Researcher: The target is the Ser/Thr protein kinase RdoA (MazF antagonist) from an unclassified Paenibacillus, possibly just one domain of it.

Target sequence: MDRLLDECQYSWYAEDIAIQLYYLLYVFGEDSKSERKVQYELFIKHFEQGYTEDGRHMPEGWKDQLGLFLRLREIIVFVGMHQSWDLSQPDDWTRDFLRDSRMRITKGVSLIDEF

Starting minibinder: MSMKEFFLLMFLLALIKSSLPRFVIPESIMERLRSLVETGNVSDLVRSVFELAKKQYEERVERRKQ

The two are predicted to dock like this:
């Protein structure tokens, strides 16, 4: 019973973590893919520590759920930027974001699949 | 506001909204955020939101000690 409740509860949390992670990897990961991987691994280690410190276990399939929510967040942000921002003369950061984000959306992968 | 500053703002808001009270982000990430806010040309809004996120972080660090 507790395991089933944990899986349900973690499903609700997975979007929260994915939103945080999505923005983290863009704010601090602009230098290289290896830096993004380091930030991802450190962030996830701390999340696991917090989630499991009272004896809980990570729900089965939680990394796959995280990947799906990361892909969803990227689509939401990409579409929102095209609806709300003037993208006709982007700066270097914005241009790199649009190129990379479009490529991941087209390939059907998340930020963490490129590690 | 630049897109990069907007993403920083969105990250800070996501931290504040988090419903994961046992989760404490890595100290190194908080230090990089502080450095970015202190050395960057960021808006007063971003500075204010950072202080809220910092307060929440400190509360969670203290709770974890218990």
């Amino acid at each position: 019973m507790d395991r089933l409740l944990d899986e349900c509860q973690y499903s609700w949390y997975a979007e929260d973590i994915a939103i945080q992670l999505y923005y983290l990897l863009y704010v601090f990961g602009e230098d290289s893919k290896s830096e993004r991987k380091v930030q991802y691994e450190l962030f996830i280690k701390h999340f696991e520590q917090g989630y499991t410190e009272d004896g809980r276990h990570m729900p089965e399939g939680w990394k796959d759920q995280l990947g799906l929510f990361l892909r969803l967040r990227e689509i939401i942000v990409f579409v929102g930027m095209h609806q709300s921002w003037d993208l006709s003369q982007p700066d270097d950061w914005t241009r790199d974001f649009l190129r990379d984000s479009r490529m991941r959306i087209t390939k059907g992968v998340s930020l963490i699949d490129e590690f | 506001m630049s897109m990069k500053e907007f993403f920083l703002l969105m990250f800070l808001l996501a931290l504040i909204k988090s419903s994961l009270p046992r989760f404490v982000i890595p100290e190194s990430i908080m230090e990089r955020l502080r450095s970015l806010v202190e050395t960057g040309n960021v808006s007063d809004l971003v500075r204010s939101v950072f202080e809220l996120a910092k307060k929440q972080y400190e509360e969670r660090v203290e709770r974890r000690k218990q």

Modeller: Every structure and binding outcome here is computed, and none is measured.

Researcher: The first candidate makes L8→Q and L33→A in the binder. These helical leucines touch target V27 and F28, respectively. What happens?

Modeller: Computed binding goes down sharply, so the starting sequence remains the working design. Neither replacement keeps a steady contact. A polar glutamine and a short alanine probably leave this hydrophobic patch uncovered.

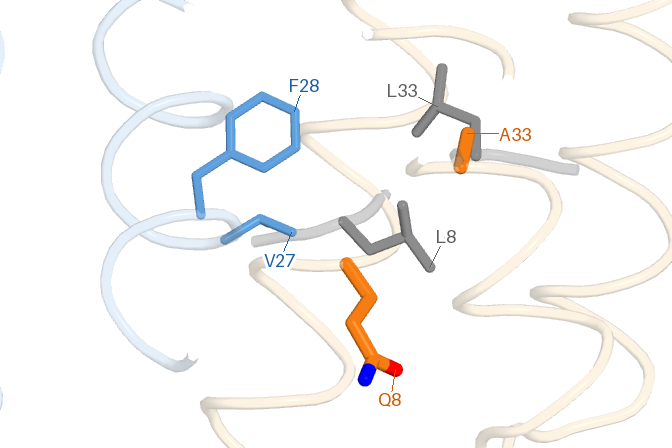
Binder L8→Q and L33→A beside target V27 and F28, with old side chains gray, new ones orange and target residues blue. Each close-up shows one of several predicted models, with close polar atoms joined by dashes; the text counts only contacts that most of the models share.

Researcher: What about S19→Y and L36→R? Loop residue S19 hydrogen-bonds to target D16, while L36, in the second helix, grazes target V27 and F28.

Modeller: Predicted binding is about level, and neither is kept. Y19 bonds to D16 through its backbone, which needs no serine. R36 bonds to V27's backbone and lies against F28, without evident benefit.

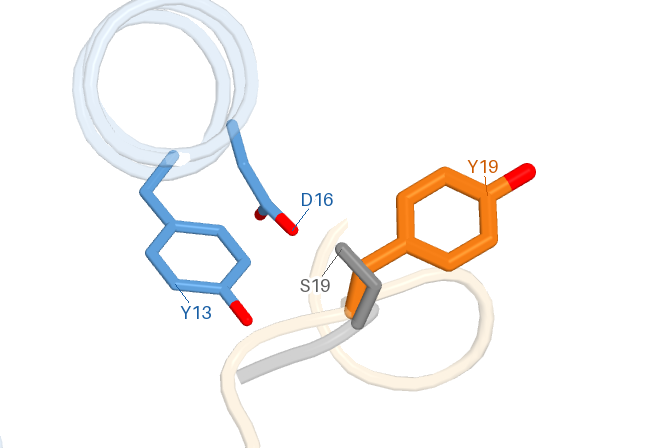
Binder S19→Y near target Y13 and D16.

Researcher: And F6→K with L20→I? F6, in the first helix, rests on target W85, and loop residue L20 on target Y13, I17 and F47.

Modeller: The model sees little difference, so the working design stands. K6 still meets W85, plausibly through its hydrocarbon stem. I20, similarly sized and nonpolar, keeps leucine's partners and adds target D16.

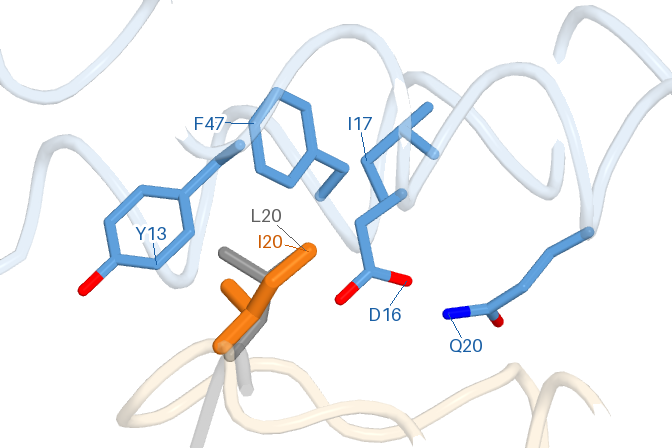
Binder L20→I among target Y13, I17 and F47.

Researcher: Next come A14→S and S19→P. A14, in the first helix, touches target Q20, and S19 bonds to target D16.

Modeller: Computed binding holds steady, and both are set aside. S14 stays against Q20. P19 loses the hydrogen bond but contacts target Y13 and D16, suggesting that this bond is replaceable.

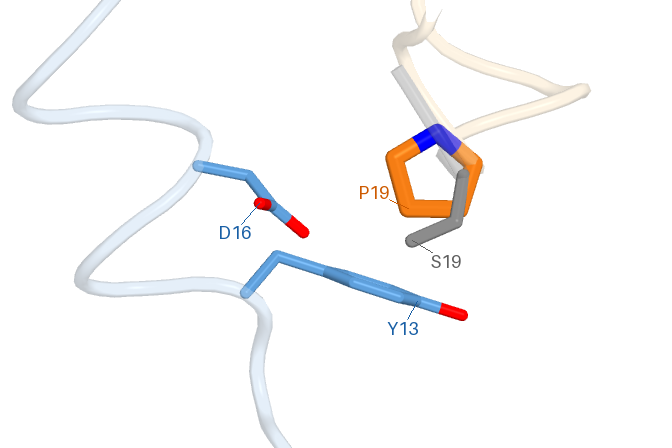
Binder S19→P beside target Y13 and D16.

Researcher: How do M10→Q and I25→P fare? M10, in the first helix, lies against target Y23, while loop residue I25 skims target Q20, F43 and H46.

Modeller: They are predicted to strengthen binding, and both enter the working design. Q10 keeps Y23, and P25 only brushes H46. Elsewhere, binder F11 gains target F43, L20 gains target D16, and P21 gains target Y13. Proline may stiffen the loop favorably, but neither substitution can be credited alone.

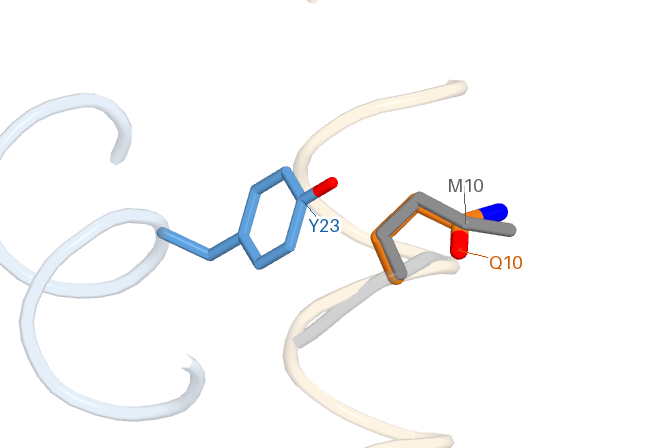
Binder M10→Q beside target Y23.

Researcher: What of K4→Q and P26→A? K4, early in the first helix, touches target W93, and loop residue P26 meets target L42, F43 and H46.

Modeller: The complex is predicted to be about as stable, and neither is adopted. Q4 keeps W93 and hydrogen-bonds to target E30, while the smaller A26 loses F43. Gain and loss may offset each other.

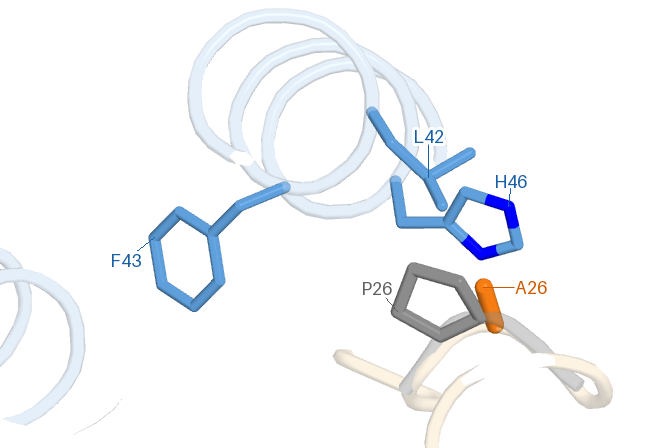
Binder P26→A near target L42, F43 and H46.

Researcher: Suppose we make L20→N and the reversion P25→I. L20 now contacts target Y13, D16, I17 and F47, while P25 brushes target H46.

Modeller: That candidate is less likely to bind, by the model, and is dropped. N20 retains only Y13, and I25 makes glancing contacts again. A polar amide probably suits this largely hydrophobic site poorly, though losing the proline could also matter.

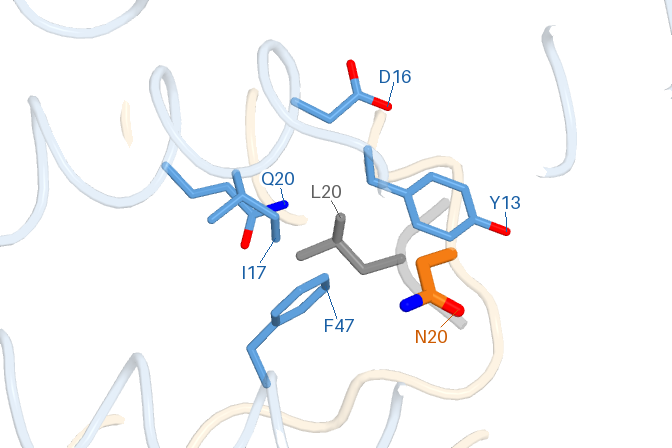
Binder L20→N among target Y13, I17 and F47.

Researcher: And F6→Y with S19→V? F6 sits against target W85, and S19's backbone bonds to target D16.

Modeller: The pair is predicted to destabilize the complex greatly, so neither stays. Y6 keeps W85, but V19 touches target Q20 instead of D16. Binder S18 loses its bond to Q20, and L20 loses target Y13. Since tyrosine and proline were tolerated at 19, valine's branching next to the backbone may distort the loop.

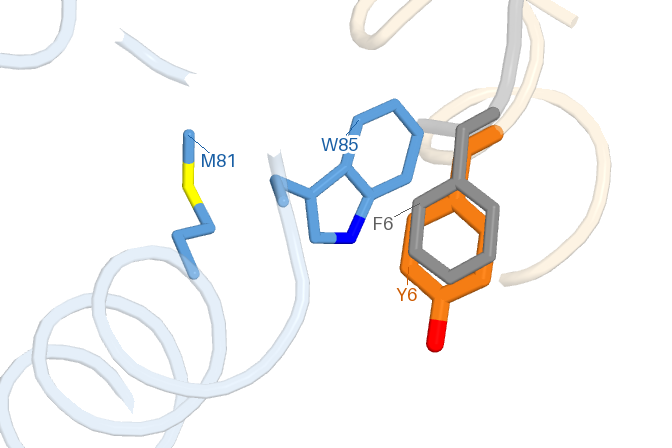
Binder F6→Y beside target M81 and W85.

Researcher: Then take L20→V and R22→F. L20 occupies its site by target I17 and F47. Loop residue R22 bonds to target G50's backbone and forms salt bridges with target E53 and D54, near the like-charged R56.

Modeller: Computed binding scarcely moves, and the working design is unchanged. V20 keeps all of leucine's partners. F22 meets target Y13, F47, G50 and Y51, so aromatic packing may compensate for the lost salt bridges.

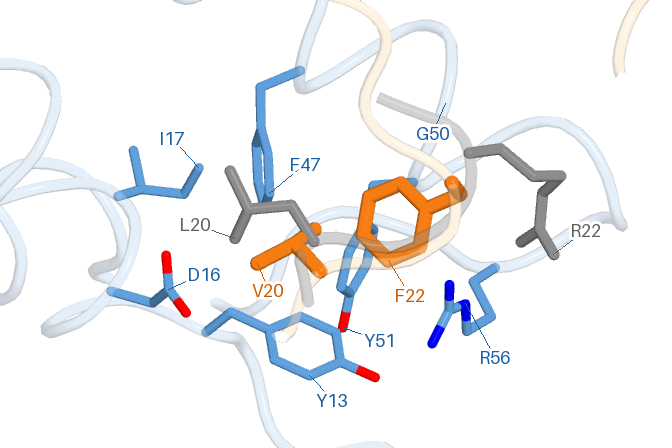
Binder R22→F and L20→V near target Y13, I17, F47, G50 and Y51.

Researcher: What follows from S19→I and R32→Q? S19 has its backbone bond to target D16. R32, in the second helix, lies against target F28, bonds to its backbone and pairs with target E35.

Modeller: Predicted binding falls steeply, and both are discarded. The model cannot place this binder reliably, so there are no contacts to interpret. Isoleucine branches like valine and glutamine removes a charge, but either explanation is conjecture.

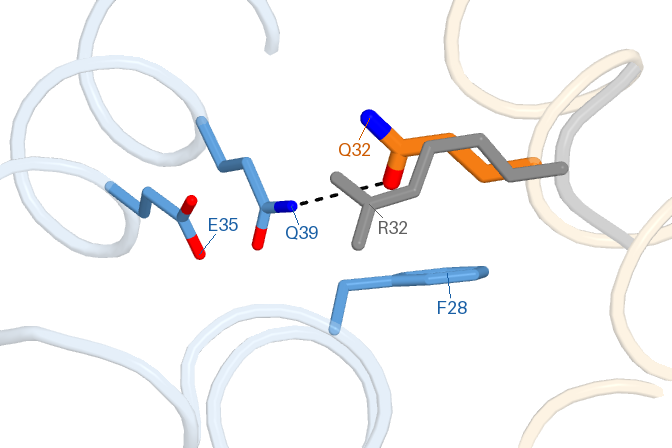
Binder R32→Q with target F28, E35 and Q39.

Researcher: How about P21→Y and L36→M? Loop residue P21 touches target Y13, Y51 and R56, and L36 touches target F28.

Modeller: They are predicted to weaken binding and are left out. M36 adds target V27. Y21 keeps Y13 but otherwise shifts to target F47 and Q20, while binder S18 and S19 lose their bonds to target Q20 and D16. Replacing the rigid proline may rearrange the loop.

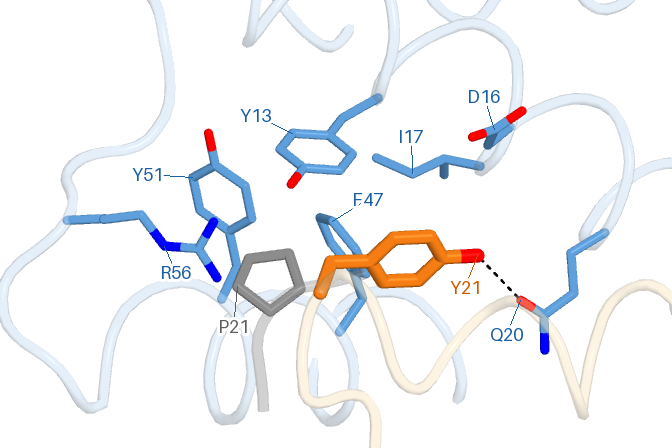
Binder P21→Y near target Y13, Q20, F47 and Y51.

Researcher: Consider L15→K and L20→F. L15, in the first helix, grazes target Q20 and F43, while L20 meets target Y13, D16, I17 and F47.

Modeller: Computed binding goes down, so we keep the working design. K15 hydrogen-bonds to Q20. F20 trades D16 and I17 for target G50 and Y51, and binder P21 loses Y13. The ring may be too bulky where smaller aliphatic side chains fit.

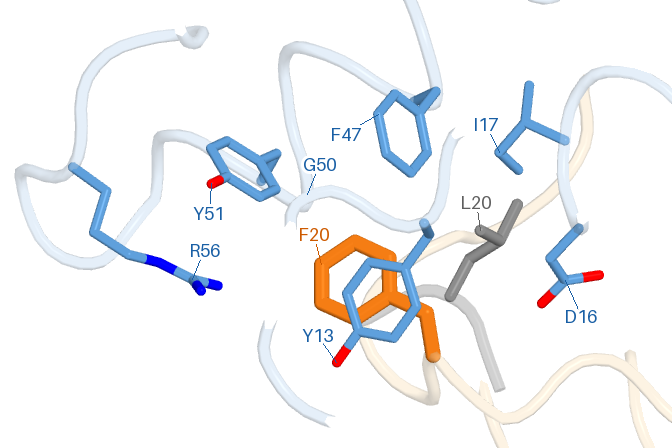
Binder L20→F among target Y13, I17, F47, G50 and Y51.

Researcher: What about F11→I and P25→N? F11, in the first helix, contacts target Q20, Y23, L24 and F43, and P25 brushes target H46.

Modeller: This candidate is far less likely to bind, by the model, and is not retained. I11 keeps Y23 and L24 and adds target V27, but loses Q20 and F43. N25 still skims H46, while binder S18 and S19 lose hydrogen bonds to the target. Isoleucine's shape or a looser loop could be responsible.

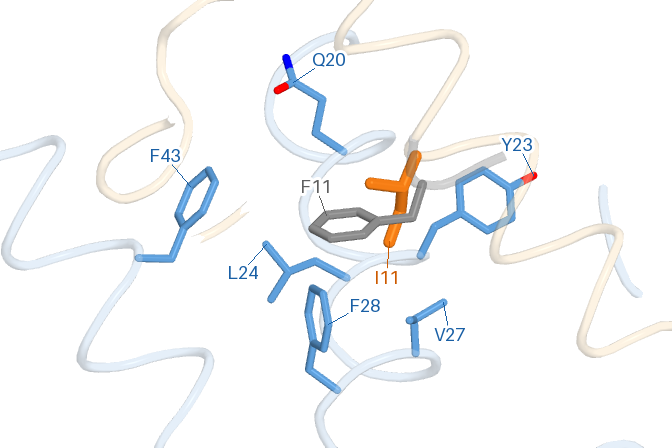
Binder F11→I near target Q20, Y23, L24, V27 and F43.

Researcher: And F11→L with I29→T? F11 has those same partners, and I29, in the second helix, touches target L24, F28 and F43.

Modeller: These are predicted to stabilize the complex, and both join the working design. L11 contacts target Q20, Y23, L24 and V27, while T29 keeps only F43. Binder S18 gains a bond to target D16, and R32 switches its salt bridge from target E35 to D31. Leucine favors helices more than isoleucine and retains Q20, which may help, though threonine's share is unknown.

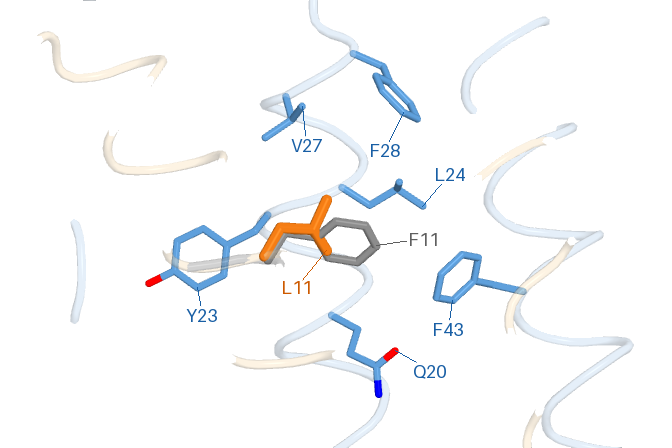
Binder F11→L near target Q20, Y23, L24 and V27.

Researcher: Next are S18→A and F23→Q, both in the loop. S18 bonds to target D16 and Q20, and F23 nestles among target I17, F43, H46 and F47.

Modeller: Computed binding drops heavily, and neither is carried forward. A18 has no hydroxyl and only grazes Q20. Q23 bonds to Q20 but keeps just F47 of the ring's partners. Lost hydrogen bonds and lost aromatic packing probably both count.

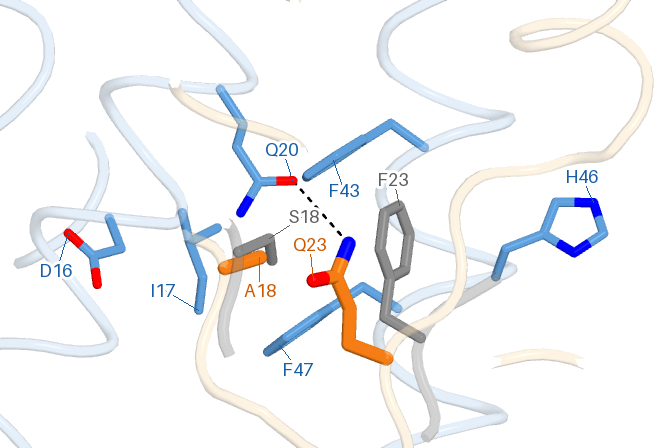
Binder F23→Q and S18→A near target D16, Q20, F43, H46 and F47.

Researcher: What if F23→Q comes with F6→W instead? F23 fills that largely aromatic site, and F6 rests on target W85.

Modeller: The prediction is much weaker binding, so both are rejected. W6 keeps W85, although binder M3 loses target W93 and T94. Q23 has only a bond to target Q20. Two large declines sharing F23→Q suggest that the ring matters, without isolating it.

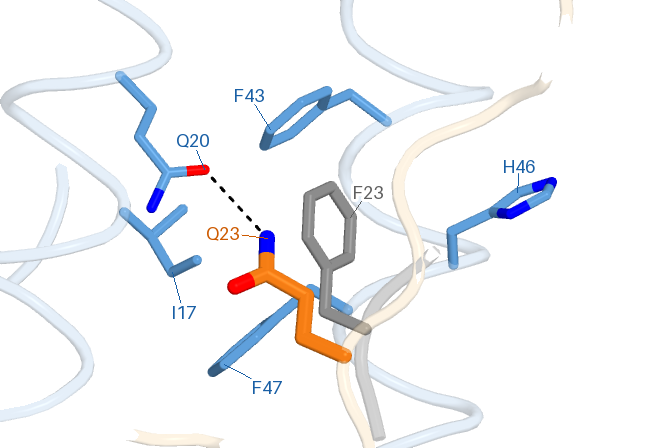
Binder F23→Q near target I17, Q20, F43, H46 and F47.

Researcher: And S18→A with V24→I? S18 bonds to target D16 and Q20, and loop residue V24 bonds through its backbone to target H46.

Modeller: The pair is predicted to destabilize the complex and is not kept. I24 preserves the backbone bond, whereas A18 has no steady contact. The missing hydroxyl is the likelier cause.

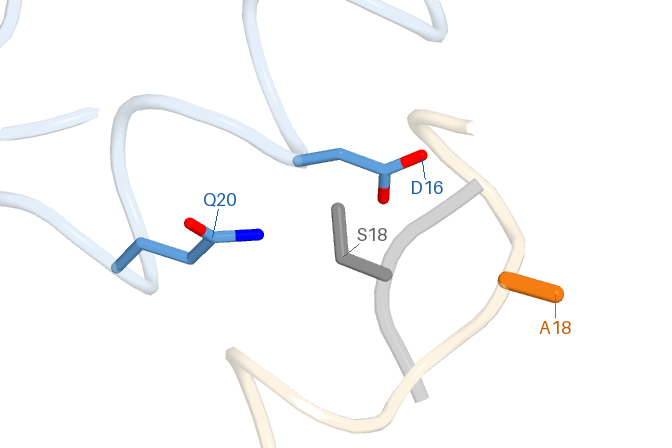
Binder S18→A beside target D16 and Q20.

Researcher: Which design comes out best overall?

Modeller: The one carrying M10→Q, F11→L, I25→P and I29→T. It is more likely to bind than the start, by the model, and its interface is confidently predicted.

Final sequence: MSMKEFFLLQLLLALIKSSLPRFVPPESTMERLRSLVETGNVSDLVRSVFELAKKQYEERVERRKQ

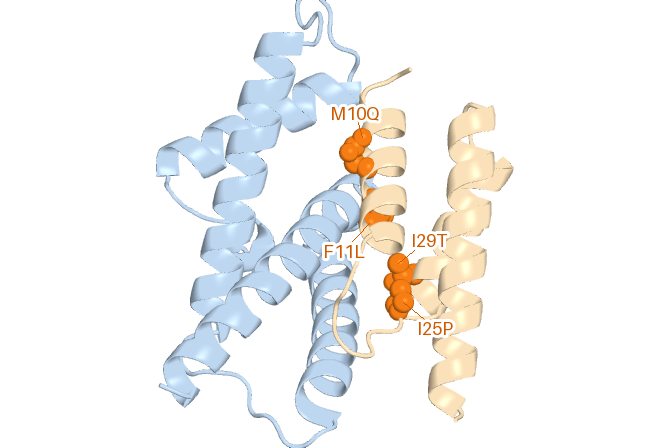
The final complex, with the target pale blue, the binder pale orange and side chains differing from the start as orange spheres.

Researcher: What does this target want from a binder?

Modeller: The predictions favor a largely hydrophobic first helix, with binder M3 and F7 against target M81, W93 and F97, though neither was varied, and L11 against target Y23 and L24. Binder L8 and L33 cover target V27 and F28, with R32 offering a salt bridge nearby.

In the binder's loop, they favor a hydroxyl at 18 for target D16 and Q20, a medium aliphatic side chain at 20, an aromatic ring at 23 for target F43, H46 and F47, and prolines at 21 and 25. Positions 4, 22 and 26 appear more forgiving.

They disfavor valine or isoleucine at 19, isoleucine at 11, asparagine or phenylalanine at 20, glutamine at 23, and stripping away the leucines at 8 and 33. Because substitutions came in pairs, each single-position preference remains an inference.